Substitutions in a minibinder for an Onthophagus taurus fatty acid-binding protein-like target

Target sequence: MALLAGKYQFERNEKYFEYLKSLGPEVSDEIASKLDGSKPTIDVVIDGNVCNISSSAGRGQKFTFGETFDEELFPGITVKTTATLNGNKVEVQSVFGDGRSGSRVFEFSDGGLIIHYSNAKGSGKRFFKRV

Starting binder: GAIERAMRFYRQLKRLVRVLERNGKEEAAEILEILLREFGRIIREVLENNEDDPERVDRFLKKAQSAFLIIFFEFFGSPEFNFKNLFEEIEEQ

This is the structural model for those sequences.
């Protein structure tokens, strides 16, 4: 079983620009290009069935496997998220108050992490190496 | 209406940029500034084009708002780092 906890350094994207554009016509090429060029690091900490996945860009995301939790991102704007540990994968499903949904799958291996992003209209990947 | 809701969202994002800057979250603030600029441009285009269908305007602006929040959430994706918590920090200062 691959070790999940650790630190990961950004290596490359695959179709991440296209994924970002799939979120809607309001996502300009400038926005998608800026985000596609970002190079975050990822830090994963696991304590029992509680997982904290953080990035250098922010504080990260904390969840308890198998539990759905609600949060208010902005006054009147909510998201409902469920995370599941399935072998070497942390599968995260989010549903926003406007009915959009998205999926992120954190796929761990001995030397790396691949984050798979998808929604109804598109998909993409970000690749990280364990450091 | 739709425009009023969009302007409220715009103002909240603008305030949040300043919070992020004051708390040393420079990359997050830069990304949010880009989203803020783009949403402002979208609002201006709606106003300048005299769109007559209020339901169409409402759906477009809601989609833009949600897309930007999804991007921000995915990039920063933290219950501990969300807009509500940051607003509470400002009000305590």
């Amino acid at each position: 079983m691959a070790l999940l906890a650790g630190k990961y350094q950004f290596e490359r994207n695959e179709k991440y620009f296209e994924y970002l554009k799939s979120l809607g016509p309001e996502v300009s090429d400038e926005i998608a290009s800026k985000l596609d060029g970002s190079k975050p690091t990822i830090d994963v900490v696991i304590d029992g069935n509680v997982c904290n996945i953080s990035s250098s860009a922010g504080r990260g995301q904390k969840f308890t496997f198998g539990e759905t939790f609600d949060e208010e991102l902005f006054p009147g704007i909510t998201v409902k998220t469920t995370a599941t540990l399935n072998g070497n994968k942390v599968e995260v499903q989010s549903v926003f108050g406007d009915g959009r949904s998205g999926s992120r799958v954190f796929e761990f291996s001995d030397g790396g992490l691949i984050i798979h992003y998808s929604n109804a209209k598109g998909s993409g990947k970000r690749f990280f190496k364990r450091v | 209406g739709a425009i009023e809701r969009a302007m409220r969202f715009y103002r909240q994002l603008k305030r949040l940029v300043r919070v992020l800057e004051r708390n040393g979250k420079e990359e997050a603030a830069e990304i949010l500034e880009i989203l803020l600029r783009e949403f402002g441009r979208i609002i201006r285009e709606v106003l300048e084009n005299n769109e007559d269908d209020p339901e169409r305007v409402d759906r477009f602006l809601k989609k833009a708002q949600s897309a930007f929040l999804i991007i921000f959430f995915e990039f920063f994706g933290s219950p501990e780092f969300n807009f509500k918590n940051l607003f509470e920090e400002i009000e305590e200062q």

All structures and binding outcomes here are computed predictions, not measurements.

Is the binder substitution I31T predicted to help or hurt? It hurts. In the parent sequence, I31 on helix 2 rests against target L35, but with threonine the binder cannot be placed reliably. A smaller, more polar side chain probably covers that leucine less well.

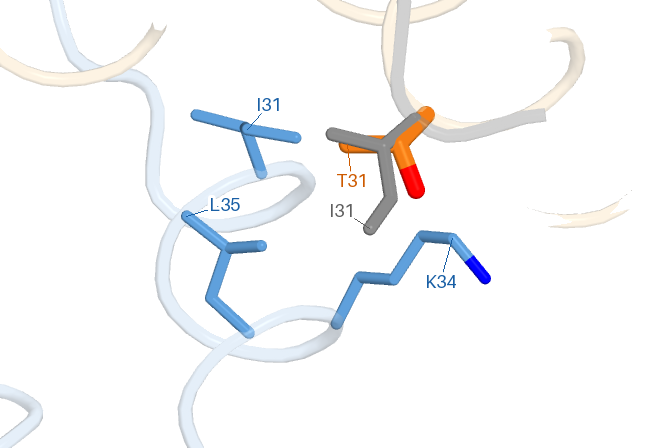
I31T near target I31, K34 and L35, with the old side chain gray, the new one orange and target residues blue. Dashes in these pictures mark polar contacts in a single prediction; the text counts only contacts that most of the models share.

Is the binder predicted to bind better with F9L? No, worse. F9, on helix 1, lies against target F74, and the leucine candidate has no dependable pose. Leucine is still hydrophobic, so the ring's size or flat face may be what matters.

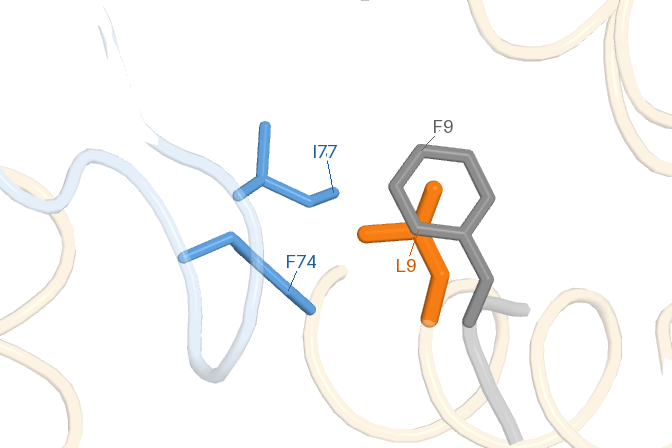
F9L, overlaid on the parent's pose, near target F74 and I77.

How does I34W+S66H look for predicted binding? Very poor; binding deteriorates sharply. I34 on helix 2 fits against target I31 and K34, while S66 on helix 3 grazes target D98 and R100. Either larger ring could crowd the interface, but the candidate's placement is too uncertain to tell.

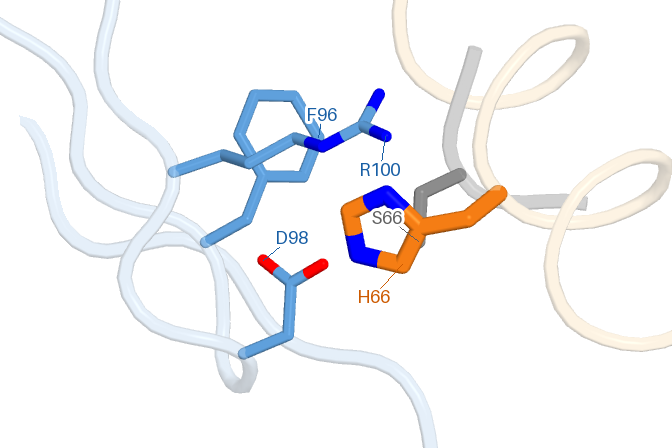
S66H near target F96, D98 and R100.

Up, down, or flat: predicted binding after Q12L+S66Q+E80S? Flat. L12 keeps the contact with target F74 and adds P75, Q66 reaches target R100, and S80 on helix 4 trades glancing contacts with target R59 and K62 for one with S54. Elsewhere some contacts form and others vanish, including the hydrogen bond from binder E38 to target S28. The changes may cancel, and the starting binder remains the parent sequence.

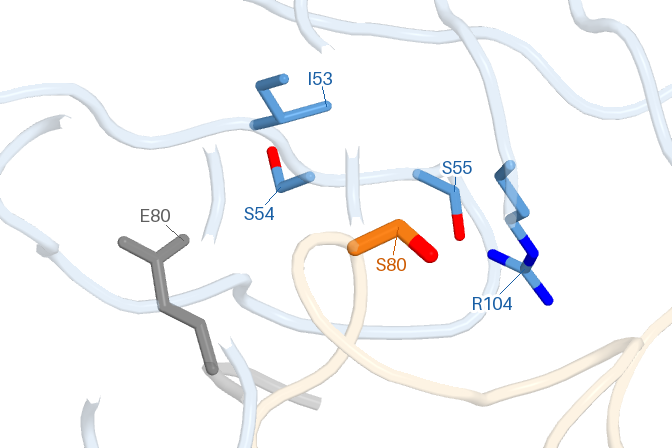
E80S, with the old binder overlaid on the new pose, near target I53, S54, S55 and R104.

Which direction does predicted binding move with A64N+F73Q+K84H? Steeply downward. A64 has no lasting contact, but F73 on helix 3 meets target F96, and K84 on helix 4 forms a salt bridge with target E72. No credible pose emerges for the candidate. Losing the aromatic contact or the charge pair could be responsible, though neither is tested alone.

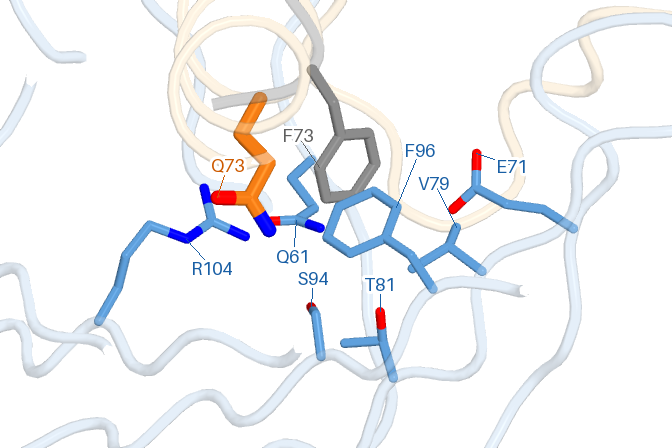
F73Q, overlaid on the parent's pose, near target Q61, V79, F96 and R104.

What does F72L+F81L do to predicted binding? It strengthens binding. Position 72 on helix 3 makes no steady contact with either side chain. On helix 4, F81 leans on target R59, whereas L81 makes a backbone hydrogen bond to R59 and touches Q61. Binder Q65 and L69 also reach target F74, and binder F73 reaches Q61. Smaller side chains may let the binder settle closer, though the credit cannot be divided. Both substitutions enter the parent sequence.

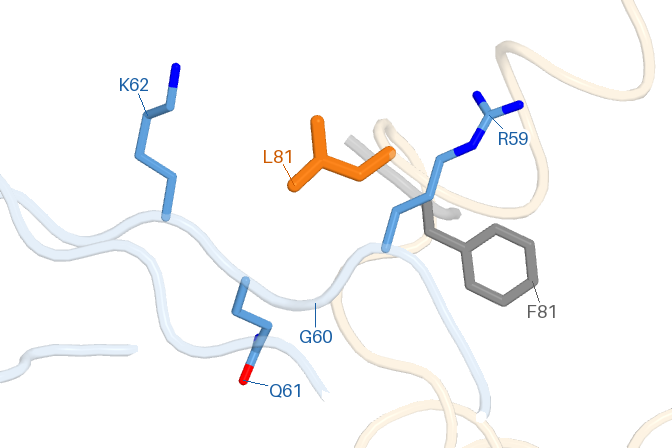
F81L near target R59, G60, Q61 and K62.

Does E38Q+I70F+N82R help or hurt in the prediction? It hurts. Q38 on helix 2 removes a negative charge near target E30 and hydrogen-bonds to the backbone of E26, which seems favorable. F70 on helix 3 keeps target L23 and F96 but swaps R100 for S101. On helix 4, however, N82 hydrogen-bonds to the backbone of target R59 and G60, and R82 holds on to nothing. That loss, with a positive charge introduced near R59, is a plausible but unproven cause.

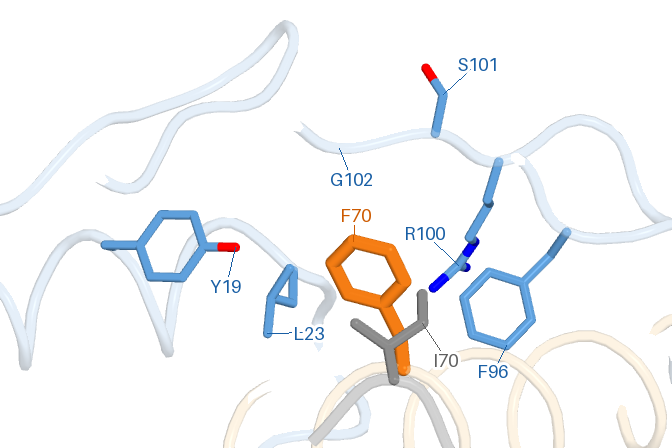
I70F near target Y19, L23, F96 and R100.

Is the binder expected to bind better with F75Y? No, about the same. F75 on helix 3 nestles among target L35, S38 and A57. Tyrosine keeps L35 and A57 but loses S38 and a backbone hydrogen bond to S55. The shared ring probably does most of the work, and F75 stays.

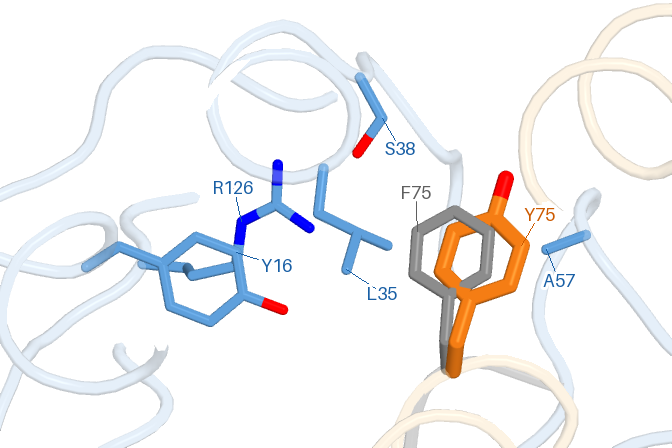
F75Y near target Y16, L35, S38 and A57.

How does E80D look for predicted binding? Promising: binding improves. E80 on helix 4 sits close to target E71, another negative charge, while the shorter aspartate only brushes it. Binder F73 also gains a backbone hydrogen bond to target Q61. Shortening the side chain probably eases repulsion, and D80 joins the parent sequence.

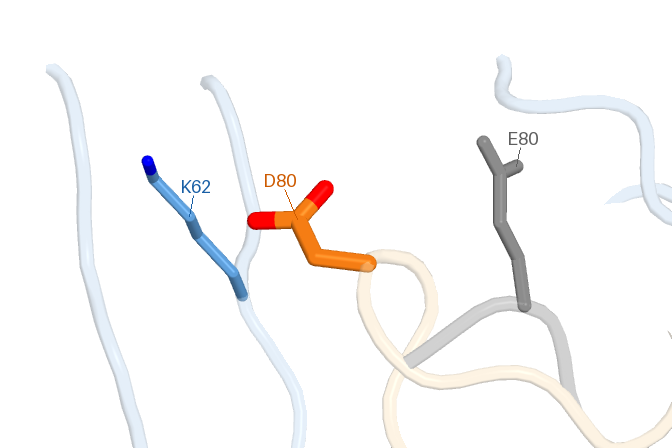
E80D, with the old binder overlaid on the new pose, near target K62.

Up, down, or flat: expected binding after E27R? Far down. E27 on helix 2 touches target S38, while arginine finds no stable partner. One lost contact hardly explains so large a drop; reversing the charge near target K39 may contribute.

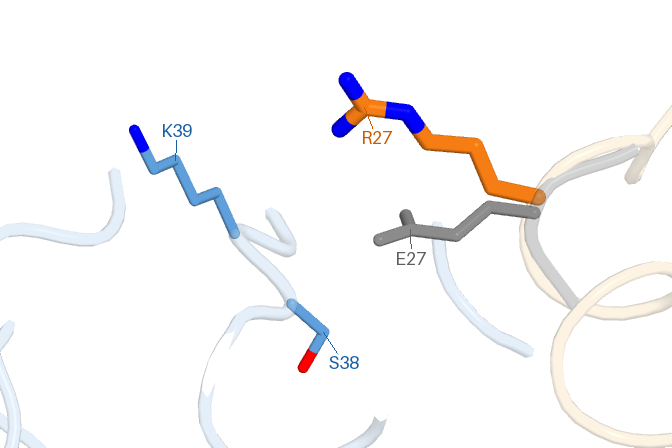
E27R near target S38 and K39.

Which direction does modelled binding move with E51P+A67V+L69G? Upward. Loop position 51 stays off the target. On helix 3, A67 only skims the surface, whereas V67 packs against target L23 and E26. G69 gives up leucine's packing on target L73 and I77, and binder K63 trades a backbone hydrogen bond to target R100 for a salt bridge with E26. A better fit around E26 may outweigh the losses, but no substitution is isolated. All three are carried forward.

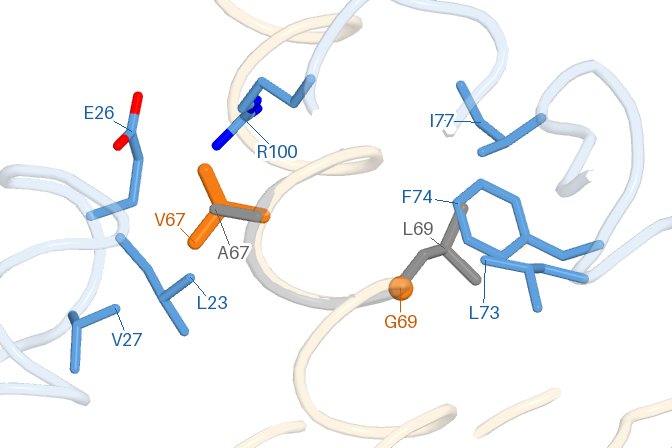
A67V+L69G near target L23, E26, L73, F74 and I77.

What does A28W+I34Y+A64R do to predicted binding? It weakens binding greatly. On helix 2, A28 meets target A57, and I34 lies across target E30, I31 and K34; A64 on helix 3 just reaches target E26. All three become bulkier, and no trustworthy pose results. Crowding is a reasonable guess. Both candidates with an aromatic at binder position 34 fare badly, although each carries other substitutions.

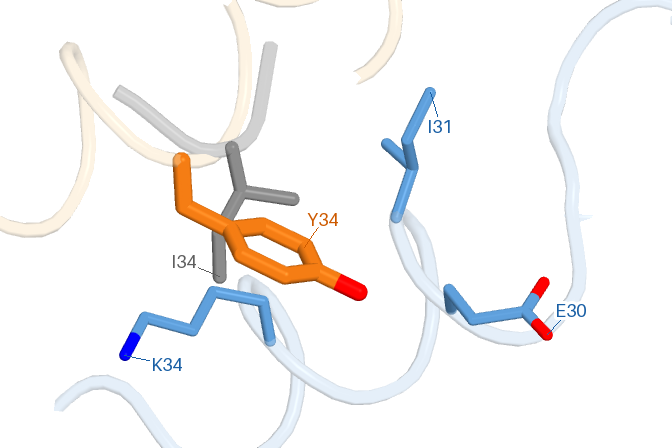
I34Y near target E30, I31 and K34.

Is F76G expected to help or hurt? It hurts badly. F76, at the end of helix 3, covers target A57. Glycine instead makes a backbone hydrogen bond with target R59, and the binder shifts. It gains contacts with target F74 and S28, but binder K25, E27 and A28 lose theirs with target S56, K39 and A57. The ring appears to seat this side of the binder, and glycine may also loosen the helix end.

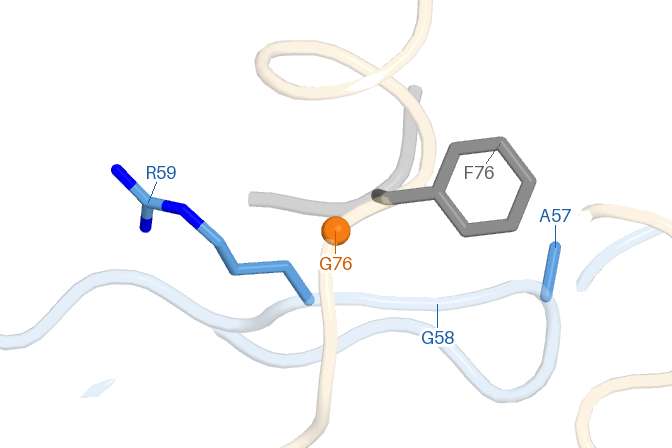
F76G near target A57, G58 and R59.

Does the modelled binder bind better with K25L? No, about the same. Loop residue K25 hydrogen-bonds to the backbone of target S56, which leucine's side chain cannot do. Binder E27 also loses target S38, while binder F87 gains target F74. The hydrogen bond seems dispensable, but with no net gain the parent sequence keeps K25.

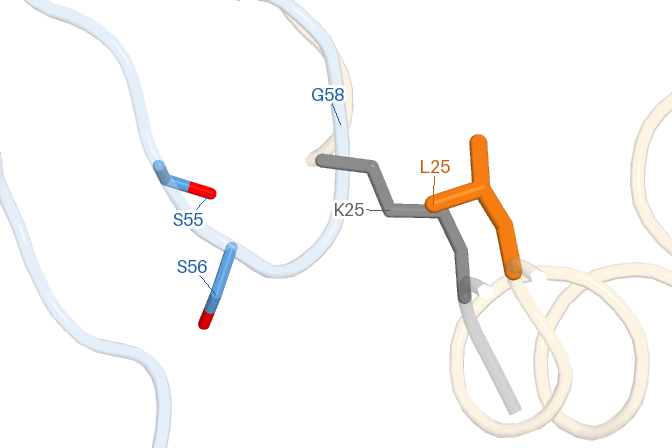
K25L near target S55, S56 and G58.

How does K63E+E74W+S78E look for computed binding? Very poor; binding falls a long way. On helix 3, E63 turns the salt bridge with target E26 into a meeting of like charges, though it pairs with R100. W74 spreads over target Y19, F96, G102 and R104 but lacks glutamate's hydrogen bond to Y19. In the following loop, E78 loses serine's hydrogen bonds to target G60 and E71 and its contact with Q61. Extra packing apparently cannot replace these polar interactions, though their separate shares are unknown.

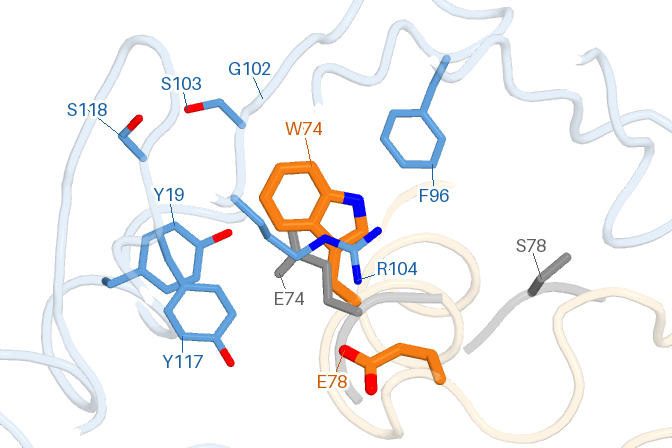
E74W+S78E near target Y19, F96, G102 and R104.

Up, down, or flat: predicted binding after F75Y in the current parent sequence? Flat. Tyrosine again keeps target L35 and A57 and loses S38. This time it gains the backbone hydrogen bond to S55, and binder L13 reaches target F74. The outcome is the same whether that bond is gained or lost, suggesting it matters little. F75 is retained.

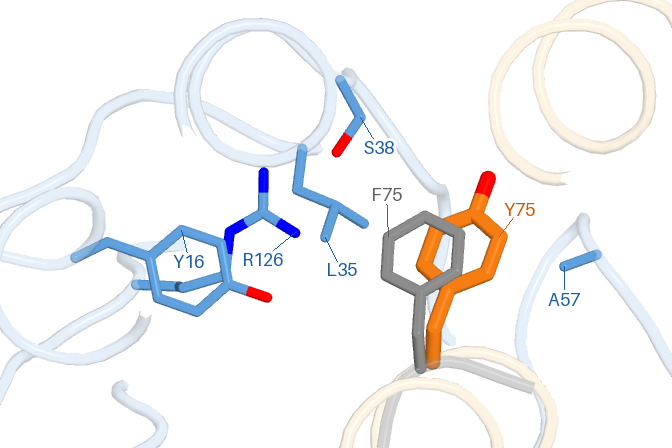
F75Y near target L35, S38, A57 and R126.

The best design overall carries E51P+A67V+L69G+F72L+E80D+L81 in place of F81, has a confidently modelled interface, and is predicted to bind far better than the starting binder.

Final binder: GAIERAMRFYRQLKRLVRVLERNGKEEAAEILEILLREFGRIIREVLENNPDDPERVDRFLKKAQSVFGIILFEFFGSPDLNFKNLFEEIEEQ

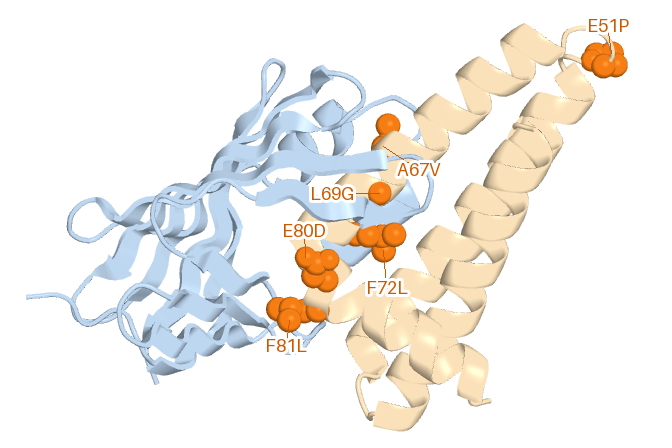
The final complex, with the target pale blue, the binder pale orange and side chains that differ from the start as orange spheres.

The predictions favor hydrophobic anchors on the binder: F9 against target F74, I31 against target L35, F76 against target A57, and phenylalanine or tyrosine at 75 beside target L35 and A57. Evidence from combined substitutions is less certain, but supports isoleucine at 34, valine at 67 against target L23 and E26, phenylalanine at 73 against target F96, and leucine at 81 beside target R59 and Q61.

Among polar binder positions, the predictions favor keeping E27 near target S38 and K39, and aspartate over glutamate at 80, although D80 still lies near target E71 in the final model. More tentatively, they favor K63 paired with target E26, E74 bonded to target Y19, and small hydrogen-bonding residues at 78 and 82 along target R59 to Q61. They argue against shrinking the anchors at 9, 31 and 76, placing arginine at 27 and, less firmly, adding bulk along helix 2 or trading hydrogen bonds for larger side chains.